# Fitting a nanobody to a CRISPR-associated protein

The starting design is a nanobody modelled with all three binding loops, CDR1 to CDR3, resting against a CRISPR-associated protein from Lachnospiraceae. Every structure and change in binding here is predicted, not measured.

Target: MINFTNHPYDMWDERQKEEASKYGDIKEIPFPAVDPTYTEEQLDAMADEYKEKILELNDKVVLLQGEFTLSFRLVNLLKKEGLDVVAACSKRNVKEWKDDDGKYHKEMLFEFVQFRRY

Starting nanobody: EVQLVESGGGVVQPGRSLRLSCAASGFKLSYYYMHWVRQAPGKGLEWIGNIITKSLAKYNPSLKSLVTISRDDSTNTLYLQMNSLRAEDTAIYYCAKPDWGGDDSTNIDDLAYWGKGTLVTVSS

The two are predicted to dock like this:
């Protein structure tokens, strides 16, 4: 499985690591930040370059999560090449509390559920 | 292990051009936003720019007309082309890598791995 996300493998919860192990070894390419000033032509070129990087790893499954417009381009390109493209589906839990000083706190917790195909 | 080795520095006359190299090992430099940073004598660090794809680079607006960042993926080497050099361009030039490659932050504090630098002296 190729981890093409902004979440390095070492930071995954144990359930996600266990489920991913069914796809073999984990290879990593960080999902790039996409400058909001990039044109569609620049995104097309960026997607083509990342497609080639991903194909060079010679794997069958890509976990892909990132900026929507680059993600959409790459999902289409990679599926056309015969790869399975998945997302990590998680429950979003919000934890809110006040501390002893009366200060308000908010925390988001993510709980892995499954990999789902695009 | 991540290693970055800058080279190509030296003494050059004002108005000349110079190309610096950064040899990367222990990772594929094409997977990461790769950065150039410089430090003039007695001054703080100045971000020069970064690159993520062959055609997608960002530059410090004050330097944009003077520098070009490129890379060669086959040799795992990052380049900084500098043109029309001035005495104020005298500095130690570093290449740097973020810990996580997806972040294009121009904040120098986010850069986790640095080379030892190469000295460029612009002098008559």
């Amino acid at each position: 499985m190729i981890n093409f996300t902004n979440h390095p493998y070492d930071m995954w919860d144990e359930r996600q690591k266990e489920e991913a192990s069914k796809y073999g070894d984990i290879k990593e390419i960080p999902f790039p930040a996409v400058d909001p000033t990039y044109t569609e032509e620049q995104l097309d070129a960026m997607a083509d370059e990342y497609k080639e990087k991903i194909l060079e790893l010679n794997d069958k499954v890509v976990l892909l999560q990132g900026e929507f417009t680059l993600s959409f381009r790459l999902v289409n390109l990679l599926k056309k090449e015969g790869l399975d493209v998945v997302a990590a589906c998680s429950k979003r839990n919000v934890k809110e509390w006040k501390d002893d000083d009366g200060k308000y706190h908010k925390e988001m917790l993510f709980e892995f559920v499954q990999f789902r195909r695009y | 292990e991540v290693q970055l080795v800058e080279s190509g520095g030296g003494v050059v006359q004002p108005g000349r051009s110079l190309r610096l190299s950064c040899a990367a090992s222990g990772f594929k430099l094409s997977y990461y936003y790769m950065h150039w940073v410089r430090q003039a004598p007695g001054k703080g660090l100045e971000w020069i720019g970064n690159i993520i794809t062959k055609s997608l680079a960002k530059y410090n607006p004050s330097l944009k007309s003077l520098v070009t960042i490129s890379r060669d993926d086959s040799t795992n080497t990052l380049y900084l082309q500098m043109n029309s050099l001035r005495a104020e361009d005298t500095a130690i030039y570093y290449c740097a890598k973020p810990d996580w490659g997806g972040d294009d932050s121009t904040n120098i504090d986010d850069l986790a791995y640095w080379g030892k630098g190469t000295l460029v002296t612009v002098s008559s």

Numbering is sequential along each chain, with no antibody scheme. CDR1 lies along target residues I29 to A33, CDR2 leans on the target helix carrying M46 and E49, and CDR3 reaches the target loops around N6 and A33. Each mutant modifies the working design, the best nanobody so far.

## CDR1, CDR2 and the target helix

Q: Binder S30 grazes target K53, and binder L56 rests on target Y38, Q42 and M46. How would binding shift with S30->G/L56->F?

A: It is predicted to weaken greatly, with no reliable pose. Phenylalanine may crowd leucine's space, or glycine may loosen CDR1.

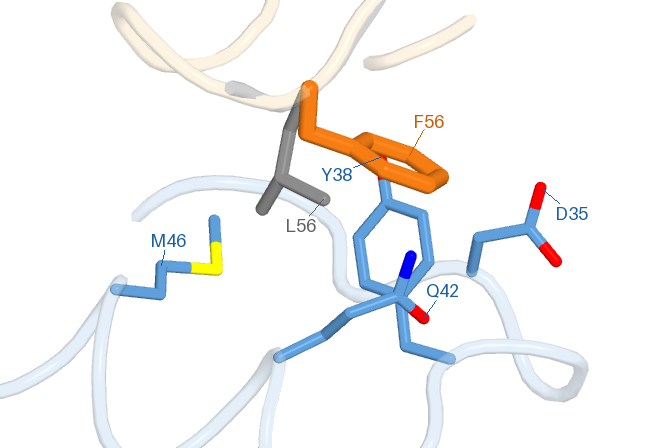
L56->F overlaid on the earlier pose, with the old side chain gray, the new one orange, and target D35, Y38, Q42 and M46 blue. These views use one predicted model apiece and draw its polar contacts as dashes; the text counts only contacts that most of the models share.

Q: Binder Y33 lies against target A33 and hydrogen-bonds to its backbone, while L56 meets the helix. Which binds more strongly, Y33->V/L56->F or the working design?

A: The working design, by a wide predicted margin. The mutant's placement is uncertain. Both mutants so far share F56, making it a suspect, though neither isolates it.

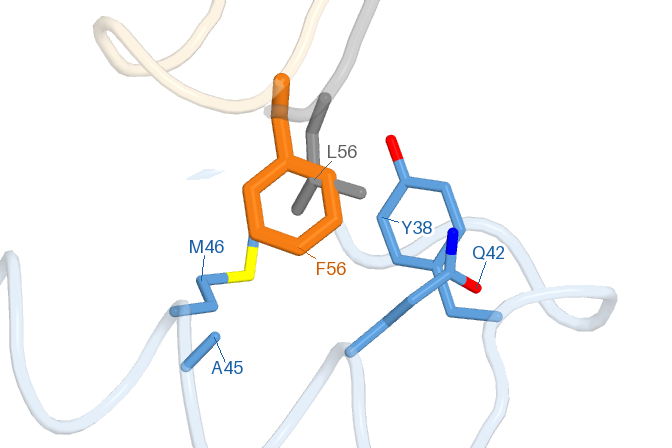
L56->F beside target Y38, Q42, A45 and M46.

Q: Binder Y31 touches target I29, P30 and K53, and binder T53 touches target M46 and E49. What would you anticipate from Y31->W/T53->H?

A: A steep predicted decline, without a dependable pose. Both side chains grow, perhaps beyond the room available.

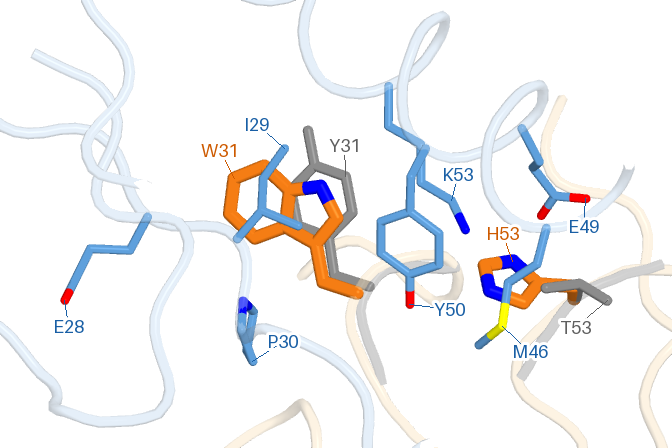
Y31->W/T53->H overlaid on the earlier pose, near target I29, P30, M46, E49 and K53.

Q: Binder Y33 hydrogen-bonds to target A33, whereas binder D109 has no steady contact. How would Y33->F/D109->E shift binding?

A: It is predicted to strengthen, and both mutations are kept. F33 gives up the hydrogen bond but sits against target P32 as well as A33. A plain ring plausibly suits these nonpolar residues, although E109 may contribute.

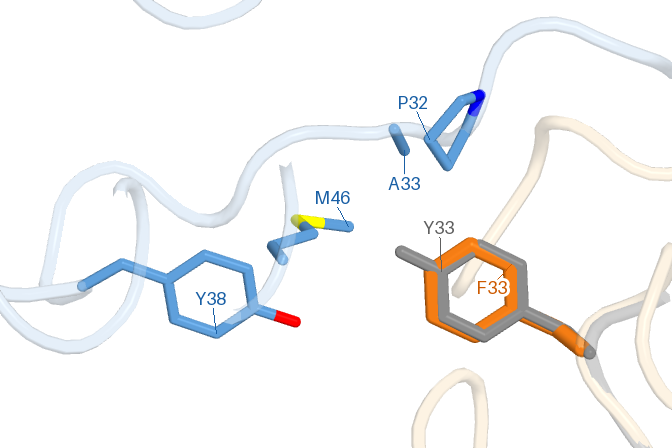
Y33->F beside target P32, A33, Y38 and M46.

Q: Binder I52 nestles against target P32 and M46, and binder T53 against target M46 and E49. How does I52->Y/T53->N rank against the working design?

A: Far lower in predicted binding, with no clear pose. Tyrosine may be too bulky, or asparagine may miss threonine's nonpolar contact with the methionine.

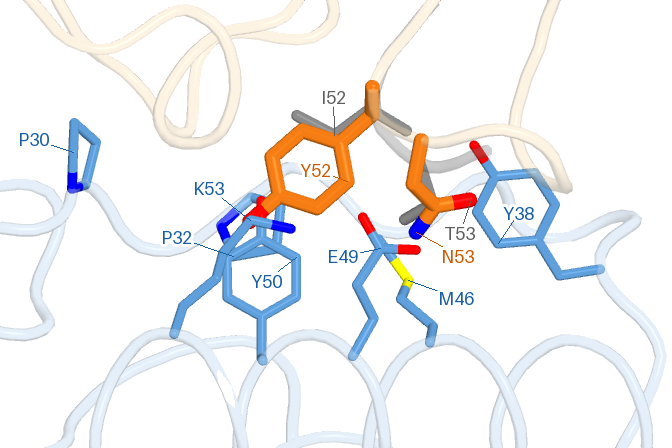
I52->Y/T53->N overlaid on the earlier pose, near target P32, M46, E49 and Y50.

## CDR3 and the target loops

Q: Binder K58 forms a salt bridge with target D35, and binder G102 shares a backbone hydrogen bond with target A33. What would you expect from K58->R/G102->V?

A: A large computed decline, leaving the pose unresolved. Arginine keeps the charge, so the likelier cause is valine restricting a backbone that glycine leaves flexible.

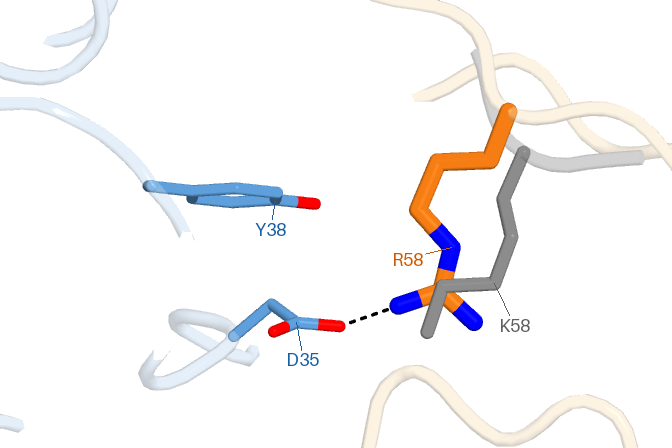
K58->R beside target D35 and Y38.

Q: Binder W100 covers target N6, P8, E28 and P30 and hydrogen-bonds to target T5's backbone. Binder T53 sits on the helix. How would binding respond to T53->W/W100->F?

A: It is predicted to weaken sharply, and no trustworthy pose emerges. Phenylalanine lacks tryptophan's breadth and hydrogen-bond donor, while W53 may collide with the helix.

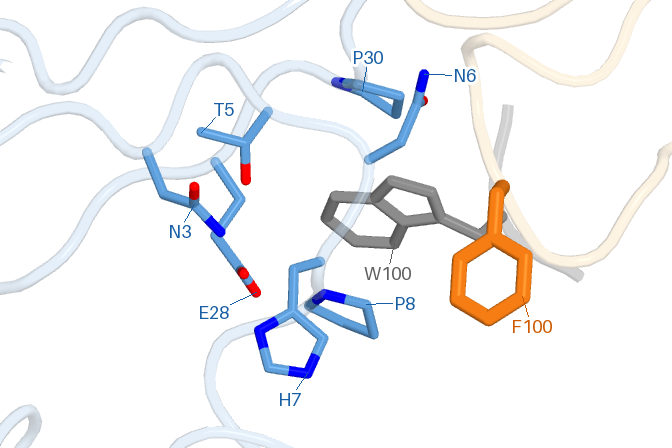
W100->F overlaid on the earlier pose, near target T5, N6, P8, E28 and P30.

Q: Binder D104 touches target A33, close to the target's similarly negative D35. Binder T106 has no steady contact. Which binds more strongly, D104->Y/T106->G or the working design?

A: The mutant is predicted stronger and becomes the working design. Y104 spreads over target A33, V34, D35 and P36, and binder W100 gains a hydrogen bond to target N6's backbone. Trading repulsion for surface contact probably helps, though glycine's share is unknown.

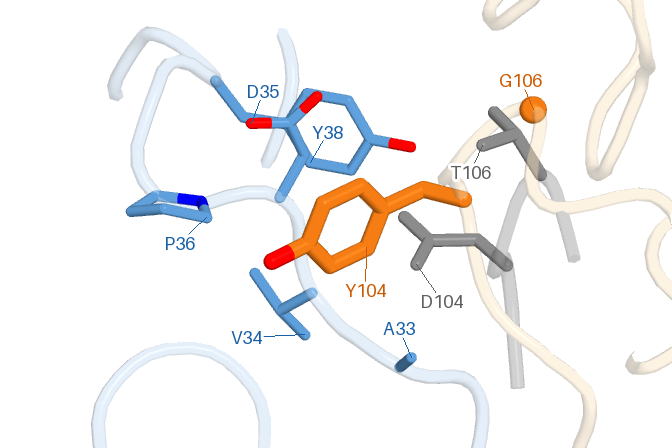
D104->Y/T106->G with target A33, V34, D35 and P36.

Q: Binder Y31 leans on target I29 and K53, and binder F33 on target P32 and A33. What would you anticipate from Y31->A/F33->V?

A: A large predicted decline, with no settled pose. Removing both rings probably strips away much of CDR1's contact surface.

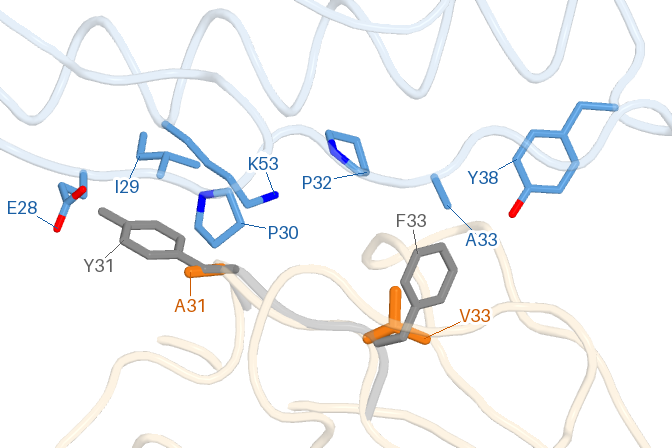
Y31->A/F33->V overlaid on the earlier pose, near target I29, P32, A33 and K53.

Q: Neither I108 nor D110 of the binder steadily touches the target. How would binding shift with I108->V/D110->L?

A: It is predicted to strengthen, so both carry forward. Neither new residue makes steady contact, suggesting an indirect effect on CDR3's shape. Binder G101 gains a backbone hydrogen bond with target A33, and binder K58 settles against target D35. W100's hydrogen bond goes to target T5 rather than N6, while binder Y104 leaves target A33 and V34.

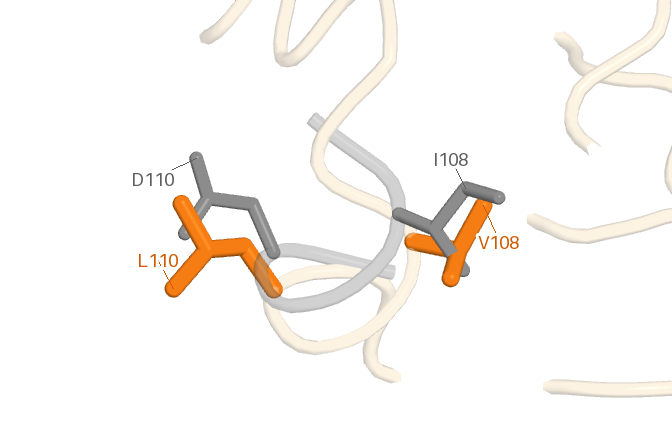
I108->V/D110->L, with no target residue near enough to draw.

## Around target P30 and K53

Q: Binder Y31 contacts target I29 and K53, and binder T53 contacts target M46 and E49. How does Y31->V/T53->Y rank against the working design?

A: The working design is predicted to bind far more strongly, and the mutant cannot be placed reliably. Valine may leave a gap, or tyrosine may crowd the helix.

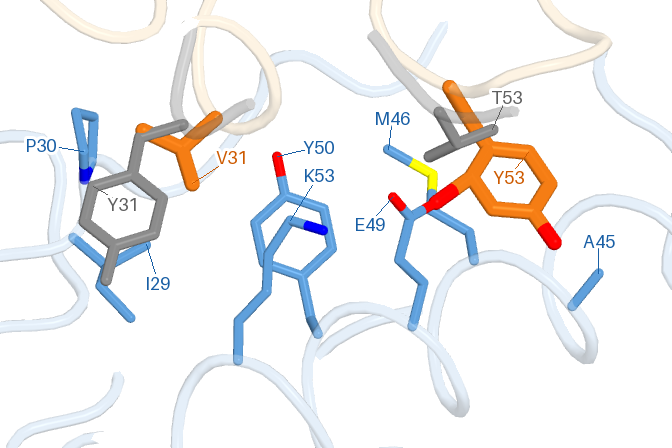
Y31->V/T53->Y near target I29, P30, M46, E49 and K53.

Q: Binder S30 brushes target Y50 and K53, and binder D103 sits near the like charge of target D35. What would you expect from S30->Q/D103->I?

A: A steep predicted decline. Q30 brushes the same residues, and I103 makes no steady contact. Binder Y104 picks up target D35 and P36, but G101's backbone bond disappears. A disturbed CDR3 may outweigh the relief from repulsion.

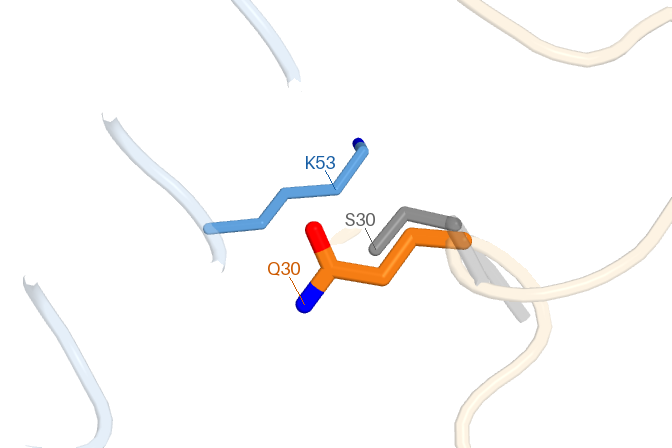
S30->Q beside target K53.

Q: Binder K54 and G101 hydrogen-bond through their backbones to target E49 and A33, respectively. How would K54->H/G101->F shift binding?

A: It is predicted to weaken greatly, with no convincing pose. Phenylalanine may obstruct CDR3's close approach, and histidine largely removes a positive charge near the acidic E49.

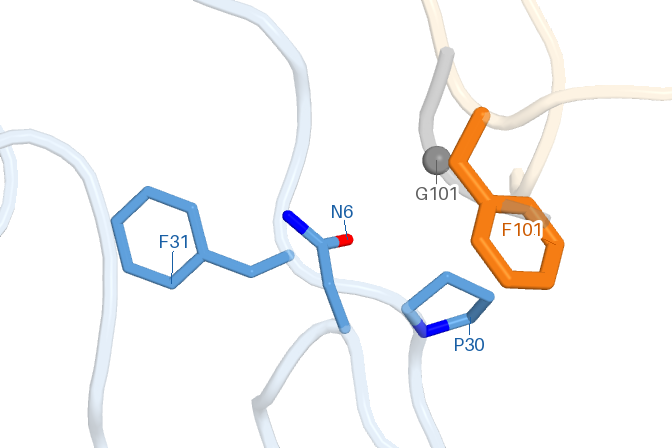
G101->F beside target N6, P30 and F31.

Q: Binder Y31 still meets target I29 and K53, and binder T53 target M46 and E49. Which binds more strongly, Y31->W/T53->H or the current working design?

A: Predictions strongly favor the working design. This pair again yields no dependable pose, suggesting that the mutations kept since have made no room for it.

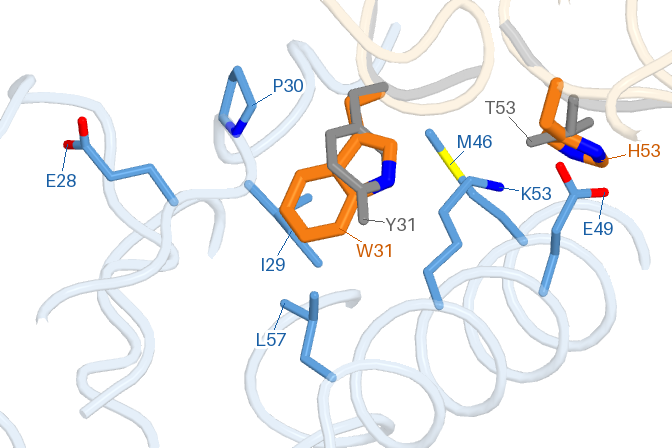
Y31->W/T53->H overlaid on the earlier pose, near target I29, M46, E49, K53 and L57.

Q: Binder Y31 rests on target I29 and K53, while binder S55 skims target A45. What would you anticipate from Y31->F/S55->T?

A: A predicted decline, although both positions keep their contacts. Binder S30 gains a backbone hydrogen bond to target K53, binder Y104 regains target A33 and V34, and binder D103 leaves target D35. However, G101's bond and K58's snug fit against D35 are lost. These mixed changes offer no clear explanation.

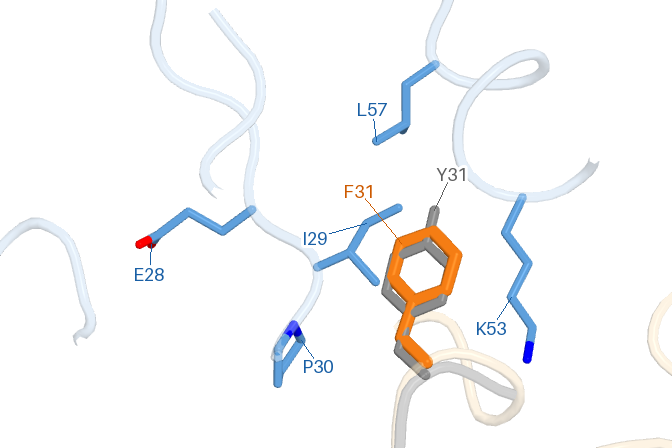
Y31->F beside target I29, P30 and K53.

Q: Binder F33 covers target P32 and A33, and binder W100 spans target T5 to P8, E28 and P30. How would binding shift with F33->L/W100->I?

A: It is predicted to weaken sharply. L33 only grazes target A33 and Y38, and I100 keeps just target N6, P8 and P30. Binder Y31 and I52 gain contacts, but K58's salt bridge breaks. Branched side chains probably cannot cover these surfaces as flat rings do.

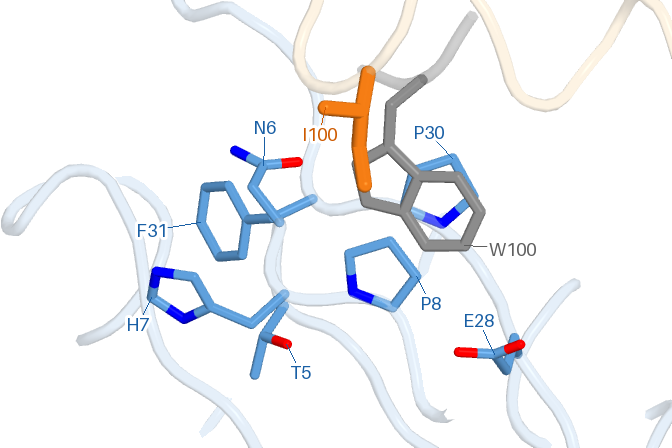
W100->I beside target T5, N6, H7, P8, E28 and P30.

## What the target wants

The best design carries Y33->F/D104->Y/T106->G/I108->V/D109->E/D110->L. It is predicted to bind far better than the start, with a confidently modelled interface.

Final nanobody: EVQLVESGGGVVQPGRSLRLSCAASGFKLSYYFMHWVRQAPGKGLEWIGNIITKSLAKYNPSLKSLVTISRDDSTNTLYLQMNSLRAEDTAIYYCAKPDWGGDYSGNVELLAYWGKGTLVTVSS

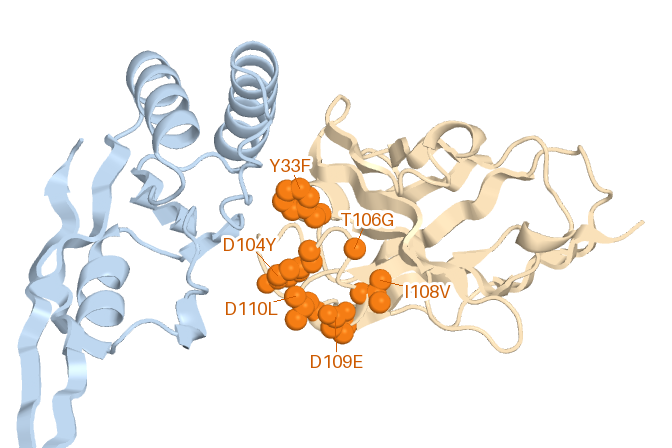
The final complex, with the target pale blue, the binder pale orange and side chains that differ from the start as orange spheres.

Because the mutations come in pairs, individual preferences remain inferences. The predictions favor aromatic binder residues along the target's loops and adjoining strand: tyrosine at 31, phenylalanine at 33 and tryptophan at 100, alongside the untested Y32. Facing the helix, they favor the binder's moderately sized I52, T53 and L56. Binder K58 and the untested R71 supply positive partners for target D35 and E49.

In CDR3, they favor glycines at 101 and 102, where the backbone approaches target A33, and an uncharged residue at 104, though Y104's contacts do not hold steady. They argue against rings at binder positions 52, 53 and 56, against losing the rings at 31, 33 and 100, and against assuming that every like charge, such as binder D103, needs removing.